# Side-chain swaps in a minibinder against the bacterial UPF0102 protein E6J67_15185

Target, UPF0102 protein E6J67_15185 (possibly a single domain of it): MTKARFGALGEEAAAGLLRAGGYRIVARNHRCRLGEVDIIAERGELLVFVEVRTRATSLFGSPEETVDPRKQRRVIAAARDYLAHRGGRGKAARFDVIAVVDGPQGPALTHFENAFDV

Starting minibinder, 70 residues: SEEEEEARRLFQALFILLHRYGRGEMTREEAIEAIAKVAKKYSPKIRRRGEEFARRGIAIIERERRRRRQ

The predicted pose of the binder on its target:
């Protein structure tokens, strides 16, 4: 039986990992009519939109770090909404995934930069 | 940087401990003690960041436990 994931704990851990990487968290759980994104972080002139997810088993399917196209569209929509209404215009945008994966020693966080493009 | 890598190692180790606490594998006191032992191995600046993360993690877990009881 798959052990339950701690969604809020995973998101907090992802925020911590980003801060450790020199990012500043500028928003969390940004939503608009067309989408949502878990974490928005910045580092210099880079603005990063981060989706936090449970790593899917992929023995026969998509790479575990890949976000499906429908979810990608929702994250992109949330990013566009943020840029239009909150700030960060003129910064380079990047879309990342931080995956929480069960392992033999417990859950692990893996940060996939540039996980998808617009 | 070496500092960023040190911080990442600590955060990863603390995340594992918090997850075990959230699953009921240790008491709150055991979790606090284990977190302190791990964080103690790191430089003061990194330790402070890790301990802050751990405090937030415990609060999250305890809030989720209270919510489930309702």
């Amino acid at each position: 039986m798959t052990k339950a994931r701690f969604g809020a704990l995973g998101e907090e851990a992802a925020a911590g990992l980003l801060r450790a990487g020199g990012y500043r968290i500028v928003a969390r759980n940004h939503r608009c009519r067309l989408g949502e994104v878990d974490i928005i972080a910045e580092r210099g002139e880079l603005l990063v939109f981060v989706e936090v997810r449970t790593r899917a088993t992929s023995l026969f399917g998509s790479p575990e770090e890949t976000v499906d196209p429908r979810k990608q569209r929702r994250v992109i929509a949330a990013a566009r909404d943020y840029l239009a209404h909150r700030g960060g215009r003129g910064k380079a945008a990047r879309f990342d995934v931080i995956a929480v994966v069960d392992g033999p020693q417990g859950p692990a966080l893996t940060h996939f930069e540039n996980a998808f493009d617009v | 940087s070496e500092e960023e890598e040190e911080a990442r190692r600590l955060f990863q180790a603390l995340f594992i401990l918090l997850h075990r606490y959230g699953r009921g594998e240790m008491t709150r006191e055991e979790a606090i003690e284990a977190i302190a032992k791990v964080a103690k191995k790191y430089s003061p600046k990194i330790r402070r960041r890790g301990e802050e993360f751990a405090r937030r993690g415990i609060a999250i877990i305890e809030r989720e436990r209270r919510r489930r009881r309702q």

The site combines the target's N-terminal helical region, including Phe6, Leu9, Glu12 and Ala13, with Val100 and the Pro107–Leu109 stretch of its strands. The binder faces it with helices 1 and 3. All structures and binding outcomes here come from computation, and none is measured.

Every swap is made in the binder. Each mutant is built on and compared with the template, the best design so far, and its swaps are kept only if it is predicted to improve binding.

## 1. Phe15Ala and Arg23Gln

Per the model, Phe15Ala with Arg23Gln probably impairs recognition of the target severely, and no reliable complex emerges. In the template, Phe15 of helix 1 lies against the target's Leu9, Gly10, Val100, Pro107 and Leu109, whereas Arg23 has no stable partner. Alanine would leave this nonpolar patch largely uncovered, making it the likelier cause, although the pairing prevents a firm assignment.

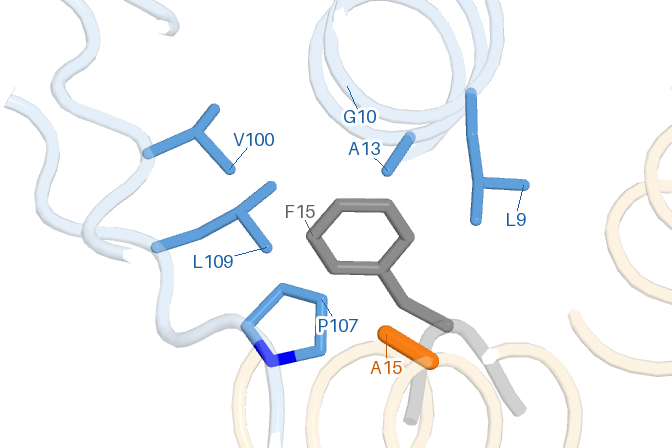
Phe15Ala beside target Leu9, Val100, Pro107 and Leu109, with the old side chain gray, the new one orange and target residues blue. The close-ups each come from a single predicted structure, whose polar contacts are dashed; the description keeps to bonds found in a majority of the models.

## 2. Glu64Asp

The binder bearing Glu64Asp performs like the template in prediction. Glu64, on helix 3, has no consistent contact, while the shorter aspartate meets the target's Arg5 in a salt bridge. Binder His19 also reaches target Met1. An exposed ion pair competes with water, which may explain the lack of benefit.

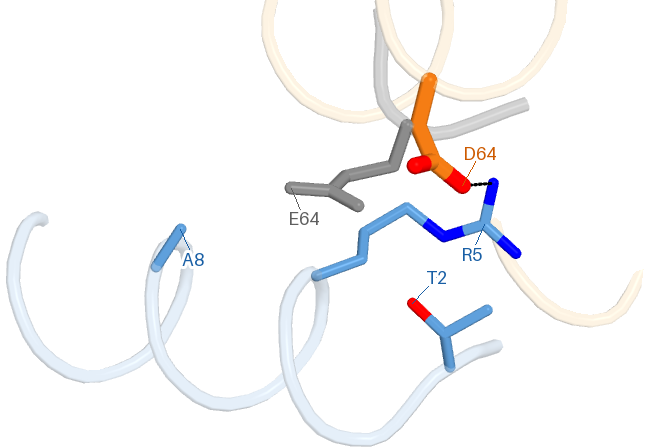
Glu64Asp near target Thr2, Arg5 and Ala8.

## 3. Gln12Phe and Glu64Asn

Think of Gln12Phe with Glu64Asn as a major downgrade to predicted binding. The template's Gln12, on helix 1, hydrogen-bonds to the backbone of target Pro107 and Leu109 and rests on Ala108. Phenylalanine cannot make those bonds and adds bulk. The mutant cannot be placed with confidence, and position 12 is the main suspect because Glu64 has no regular contact to lose.

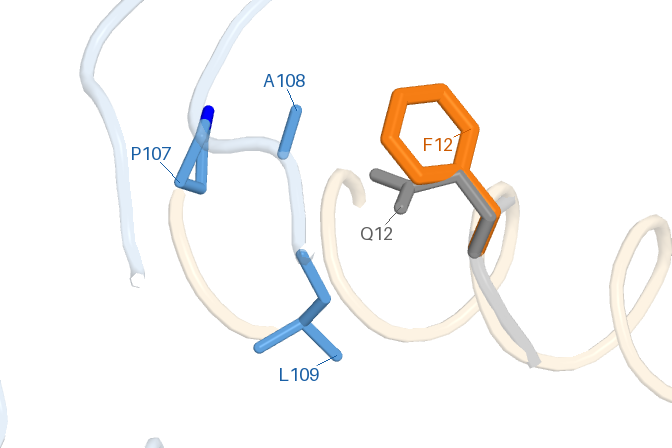
Gln12Phe, overlaid on the template's pose, with target Pro107, Ala108 and Leu109.

## 4. Arg8Thr

For the Arg8Thr mutant, we would expect binding on par with the template's. Both side chains touch the target's Leu17 from helix 1, suggesting that this contact needs neither arginine's length nor its charge. A backbone hydrogen bond also appears between binder Gly22 and target Arg5, without evident gain.

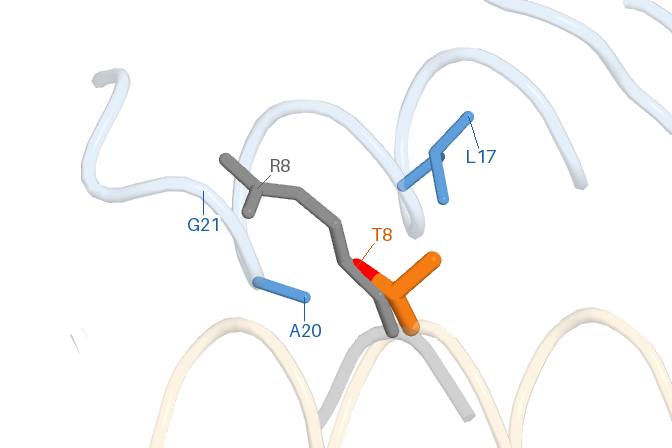
Arg8Thr near target Leu17, Ala20 and Gly21.

## 5. Leu18Phe and Arg23Lys

Carrying Leu18Phe and Arg23Lys, the binder is predicted to be far weaker than the template, with no dependable binding mode. Leu18 of helix 1 normally sits against the target's Leu9, and an aromatic ring may be too large there. The swap at position 23 conserves the charge of an unengaged residue, but its effect is not separated.

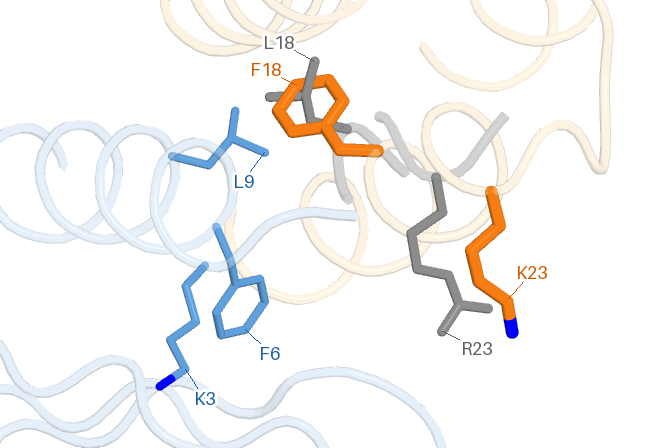
Leu18Phe and Arg23Lys with target Lys3, Phe6 and Leu9.

## 6. Phe53Leu

With Phe53Leu, predicted binding worsens. Phe53 of helix 3 covers the target's Glu12 and Ala13, and leucine retains both partners, so their identity does not explain the decline. A flat ring plausibly fits this stretch of helix better than a smaller, branched side chain.

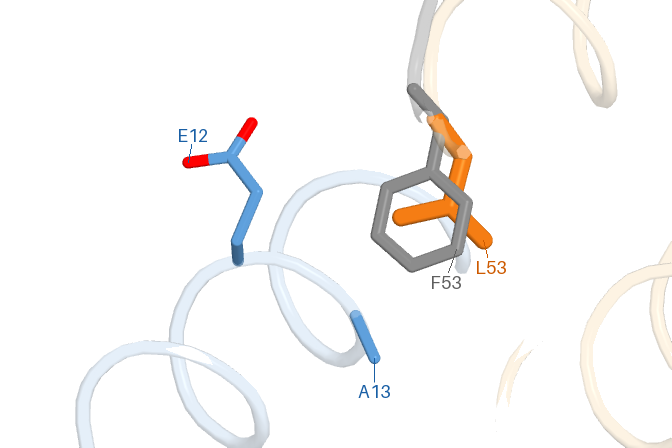
Phe53Leu against target Glu12 and Ala13.

## 7. Gln12Phe and Phe53His

Per the model, Gln12Phe with Phe53His probably damages recognition badly, leaving the binder's placement uncertain. Phenylalanine again removes the side chain that bonds to the backbone of target Pro107 and Leu109, while histidine puts a smaller, more polar ring over target Glu12 and Ala13. Either could be responsible.

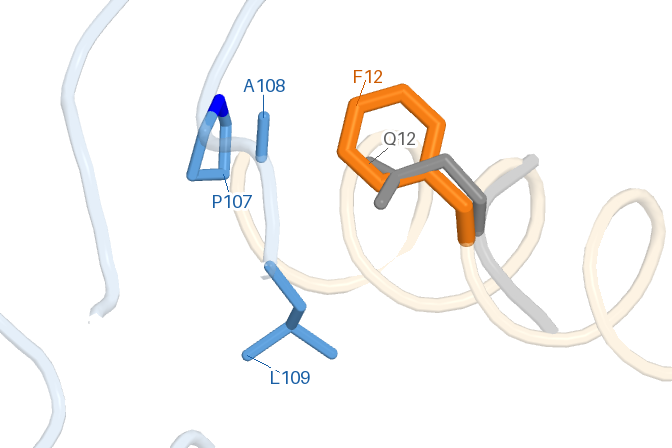
Gln12Phe, superposed on the template's pose, beside target Pro107, Ala108 and Leu109.

## 8. Arg23Tyr

The binder bearing Arg23Tyr is computed to match the template. Tyrosine reaches the target's Thr2 and Phe6 from helix 1, where arginine has no lasting contact. Extra packing at this edge of the site appears to be tolerated but of little value.

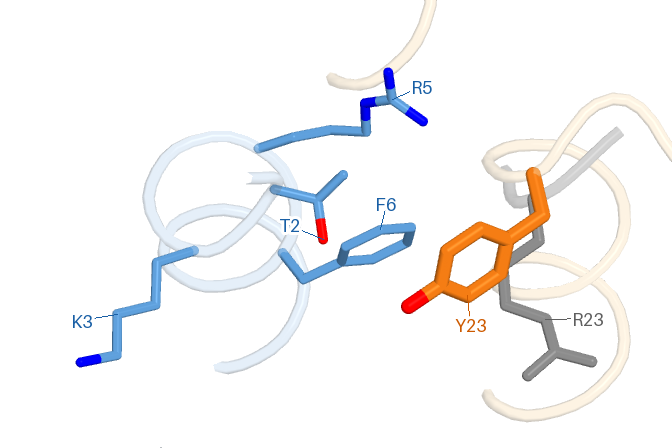
Arg23Tyr near target Thr2, Lys3, Arg5 and Phe6.

## 9. Ala7Gln and Phe53Trp

Ala7Gln with Phe53Trp amounts to a steep downgrade in predicted binding, and no credible complex is obtained. In the template, Ala7 of helix 1 only grazes the target's Ala20, and Phe53 lies on target Glu12 and Ala13. Both swaps add volume, so crowding at either position could prevent the helices from seating.

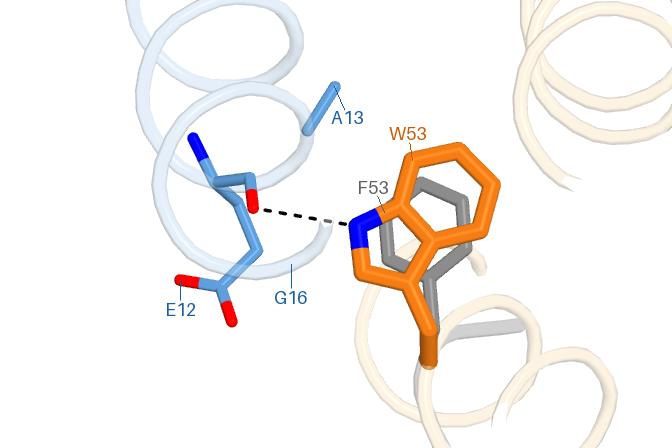
Phe53Trp with target Glu12, Ala13 and Gly16.

## 10. Glu4Leu and Gly22His

For the mutant with Glu4Leu and Gly22His, both in helix 1, expected binding is about level with the template's. Glu4 touches the target's Gly21 and forms a salt bridge with its Arg43, whereas leucine merely brushes Ala20 and Gly21. Position 22 has no steady partner before or after. The salt bridge therefore seems dispensable.

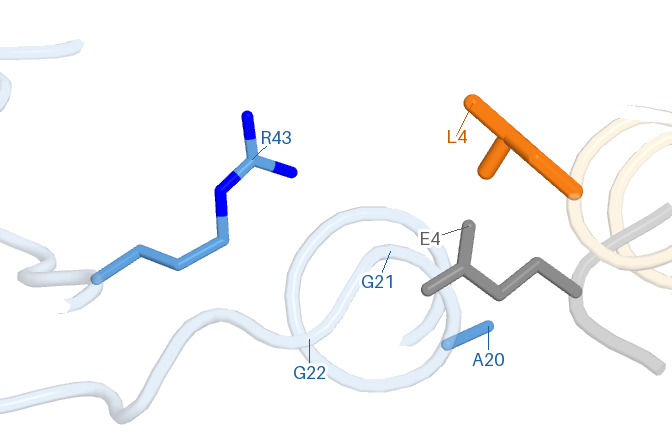
Glu4Leu near target Ala20, Gly21 and Arg43.

## 11. Gly57Val

Carrying Gly57Val, the binder is predicted to be much weaker than the template. Gly57 of helix 3 scarcely meets the target's Leu9, while valine presses against it. Other contacts shift: binder Phe15, Leu18 and Ile60 lose target Gly10, Leu9 and Ala8, respectively, while binder Phe11 gains Ala20 and Ile61 gains Leu9. Binder Arg65 also approaches the like-charged target Arg5. Valine seems to act as a wedge where glycine allows close approach.

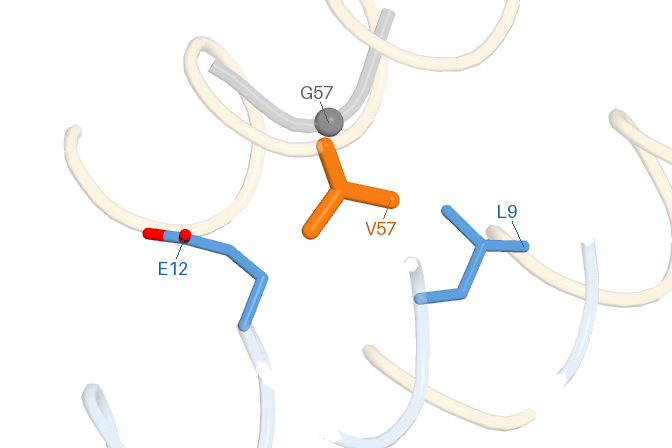
Gly57Val beside target Leu9 and Glu12.

## 12. Gln12Glu and Leu18Val

With Gln12Glu and Leu18Val, predicted binding improves, and this mutant becomes the template. Binder Glu12 packs against target Ala108 and Leu109 and keeps the hydrogen bond to the Leu109 backbone. The bond to Pro107 goes, consistent with a carboxylate accepting but not donating hydrogen bonds. Val18 retains target Leu9 with less bulk.

Nearby, binder Arg8 moves from target Leu17 to Leu109, Ile16 gains Pro107, and Gly22 makes a backbone hydrogen bond with Arg5. Binder Phe15 loses target Leu109, and His19 loses Phe6. Helix 1 may be settling into a better fit, but neither swap can be credited alone.

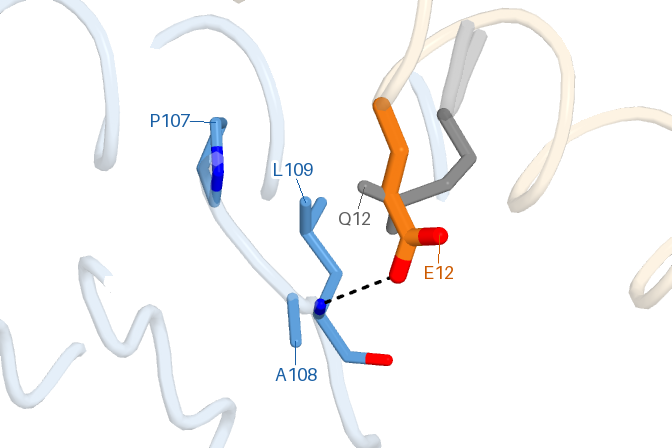
Gln12Glu with target Pro107, Ala108 and Leu109.

## 13. Phe53Gly

Per the model, Phe53Gly probably impairs recognition drastically, and the complex is no longer well defined. Glycine removes the ring covering target Glu12 and Ala13 and may also destabilize helix 3. Alongside the milder decline with leucine, this suggests that position 53 needs substantial nonpolar surface.

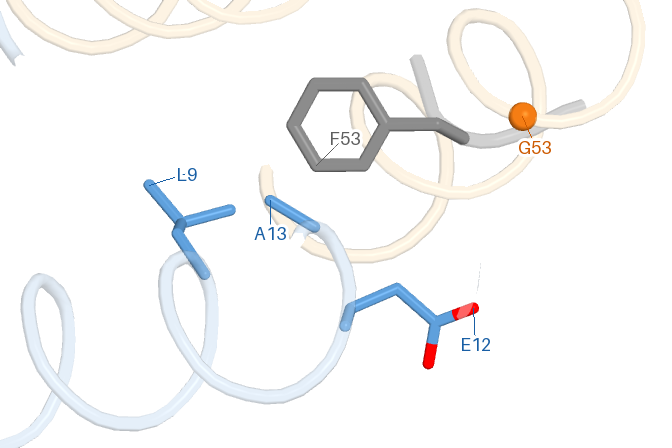
Phe53Gly near target Leu9, Glu12 and Ala13.

## 14. Phe15Leu and Arg68Gly

The binder bearing Phe15Leu and Arg68Gly underperforms the template in prediction. Phe15 now spans the target's Phe6, Leu9, Gly10, Ala13, Val100 and Pro107, of which leucine keeps only Leu9 and Pro107. Arg68Gly, on helix 3, removes a positive charge near target Arg5. That should relieve repulsion, so lost packing is the more plausible cause.

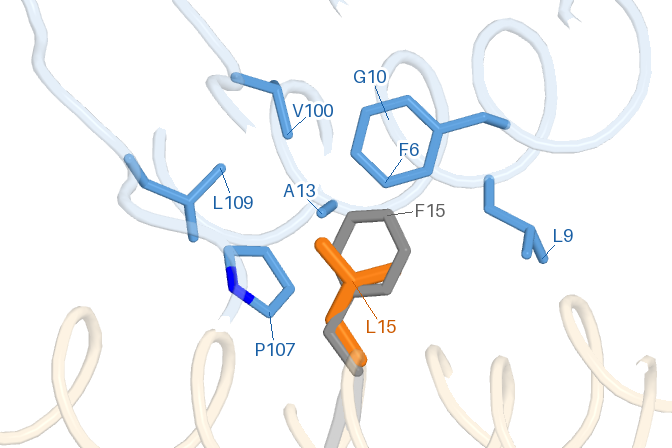
Phe15Leu amid target Phe6, Leu9, Gly10, Ala13, Val100 and Pro107.

## 15. Phe15Ser

Think of Phe15Ser as a severe downgrade to modelled binding. The mutant finds no convincing position on the target. Small, polar serine cannot fill the hydrophobic pocket between the target's helix and its Val100 and Pro107, and this single swap supports an anchoring role for Phe15.

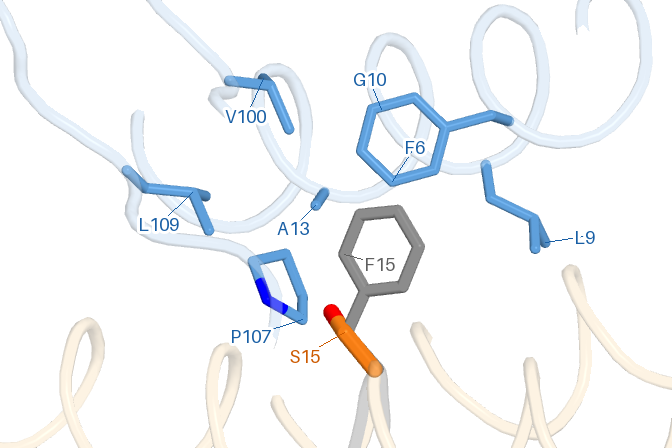
Phe15Ser, laid onto the template's pose, with target Phe6, Leu9, Val100 and Pro107.

## 16. Phe15Leu

For Phe15Leu alone, we would expect weaker binding than the template's. Leucine again reaches target Leu9 and Pro107 but misses Phe6, Gly10, Ala13 and Val100. This swap is thus sufficient for a decline like that of mutant 14. Hydrophobicity apparently preserves the complex, while filling the pocket takes the larger ring.

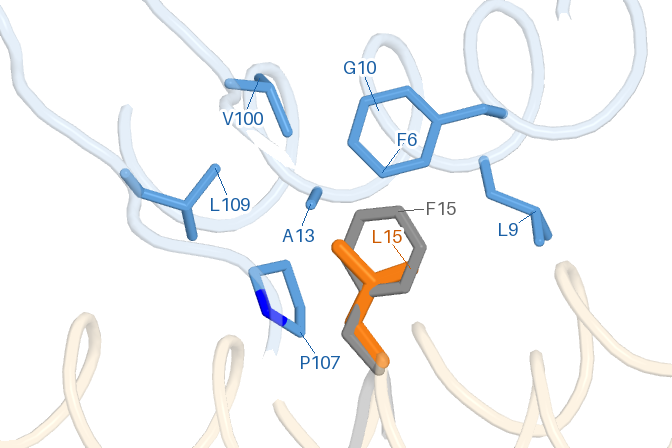
Phe15Leu with target Phe6, Leu9, Ala13, Val100 and Pro107.

## 17. Arg8Glu and Ile61Val

Carrying Arg8Glu and Ile61Val, the binder is predicted to be far weaker than the template and lacks a trustworthy docking position. In the template, Arg8 lies on target Leu109, and Ile61 of helix 3 on target Arg5. Glu8 might repel the binder's own Glu4 and Glu12, and valine might shorten the reach to Arg5. The cause is unresolved, and the earlier tolerance of Thr8 argues against a strict need for arginine.

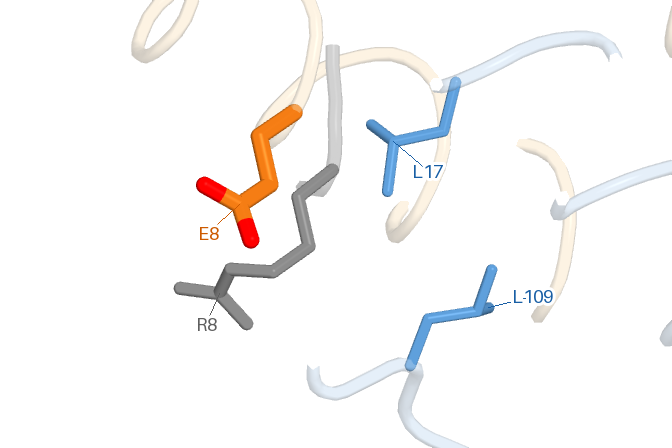
Arg8Glu near target Leu17 and Leu109.

## 18. Ile16Thr

With Ile16Thr, predicted binding improves greatly, and the swap enters the template. Ile16 of helix 1 packs against the target's Gly106 and Pro107, which threonine only skims. Binder Glu4 also loses target Gly21. These reduced contacts do not explain the gain, although a smaller, more polar residue may sit more easily beside the target's loop.

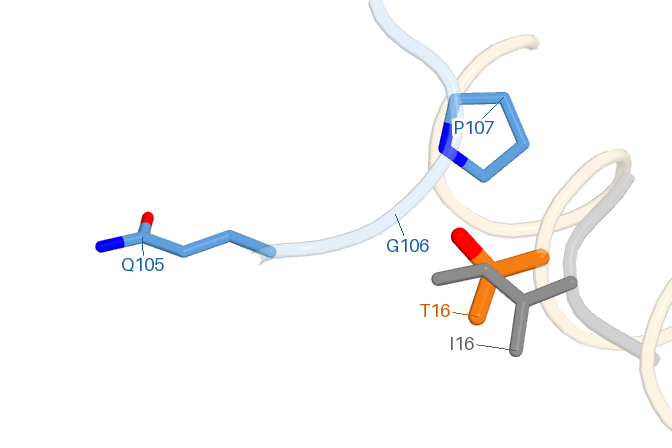
Ile16Thr beside target Gln105, Gly106 and Pro107.

## 19. His19Ile

Per the model, His19Ile probably enhances recognition of the target, and it is retained. In the current template, His19 of helix 1 touches only the target's Met1, whereas isoleucine also engages Phe6 and Pro107. An aliphatic side chain plausibly suits these nonpolar partners and extends the patch around binder Phe15. Binder Arg68 also ceases to lie near target Arg5.

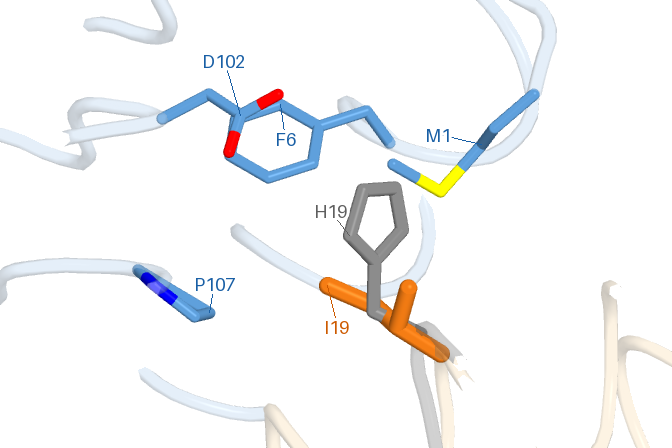
His19Ile with target Met1, Phe6, Asp102 and Pro107.

## Final design

The best design carries Gln12Glu, Ile16Thr, Leu18Val and His19Ile. Its interface is modelled with confidence, and its predicted binding is far better than the starting binder's.

Final sequence: SEEEEEARRLFEALFTLVIRYGRGEMTREEAIEAIAKVAKKYSPKIRRRGEEFARRGIAIIERERRRRRQ

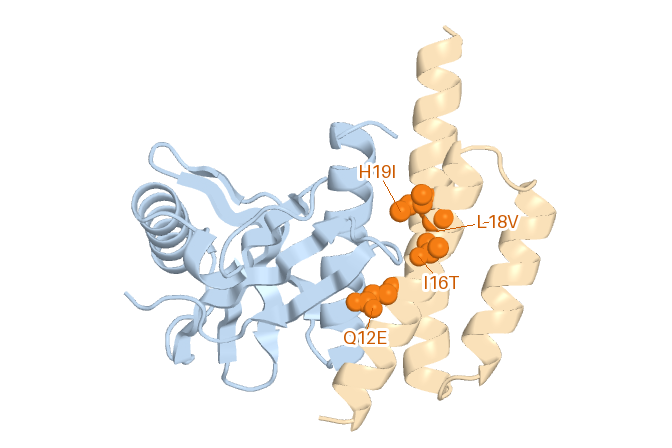
The whole final complex, with the target pale blue, the binder pale orange and side chains that differ from the start as orange spheres.

## What the target wants from a binder

The predictions favor a hydrophobic interface built around two binder phenylalanines. Phe15 fills the pocket lined by target Phe6, Leu9, Gly10, Ala13, Val100 and Pro107, and Phe53 covers target Glu12 and Ala13. At both positions leucine falls short, and very small residues are far worse.

Around these anchors, the models favor isoleucine at binder position 19, against target Met1, Phe6 and Pro107, and the modest, polar threonine at 16. They also favor, as a pair, Glu12 bonding to the target's Leu109 backbone and Val18 against its Leu9. Binder Phe11 and Ile60 add packing along the target helix, and Arg56 forms a salt bridge with target Glu12, though none of these is tested by a swap.

Added bulk is best avoided at binder Gly57 and, on the less certain evidence of paired swaps, at positions 12 and 18. Peripheral salt bridges and extra contacts at positions 4, 23 and 64 make little predicted difference, so close fit around the phenylalanines appears to matter more than widening the interface.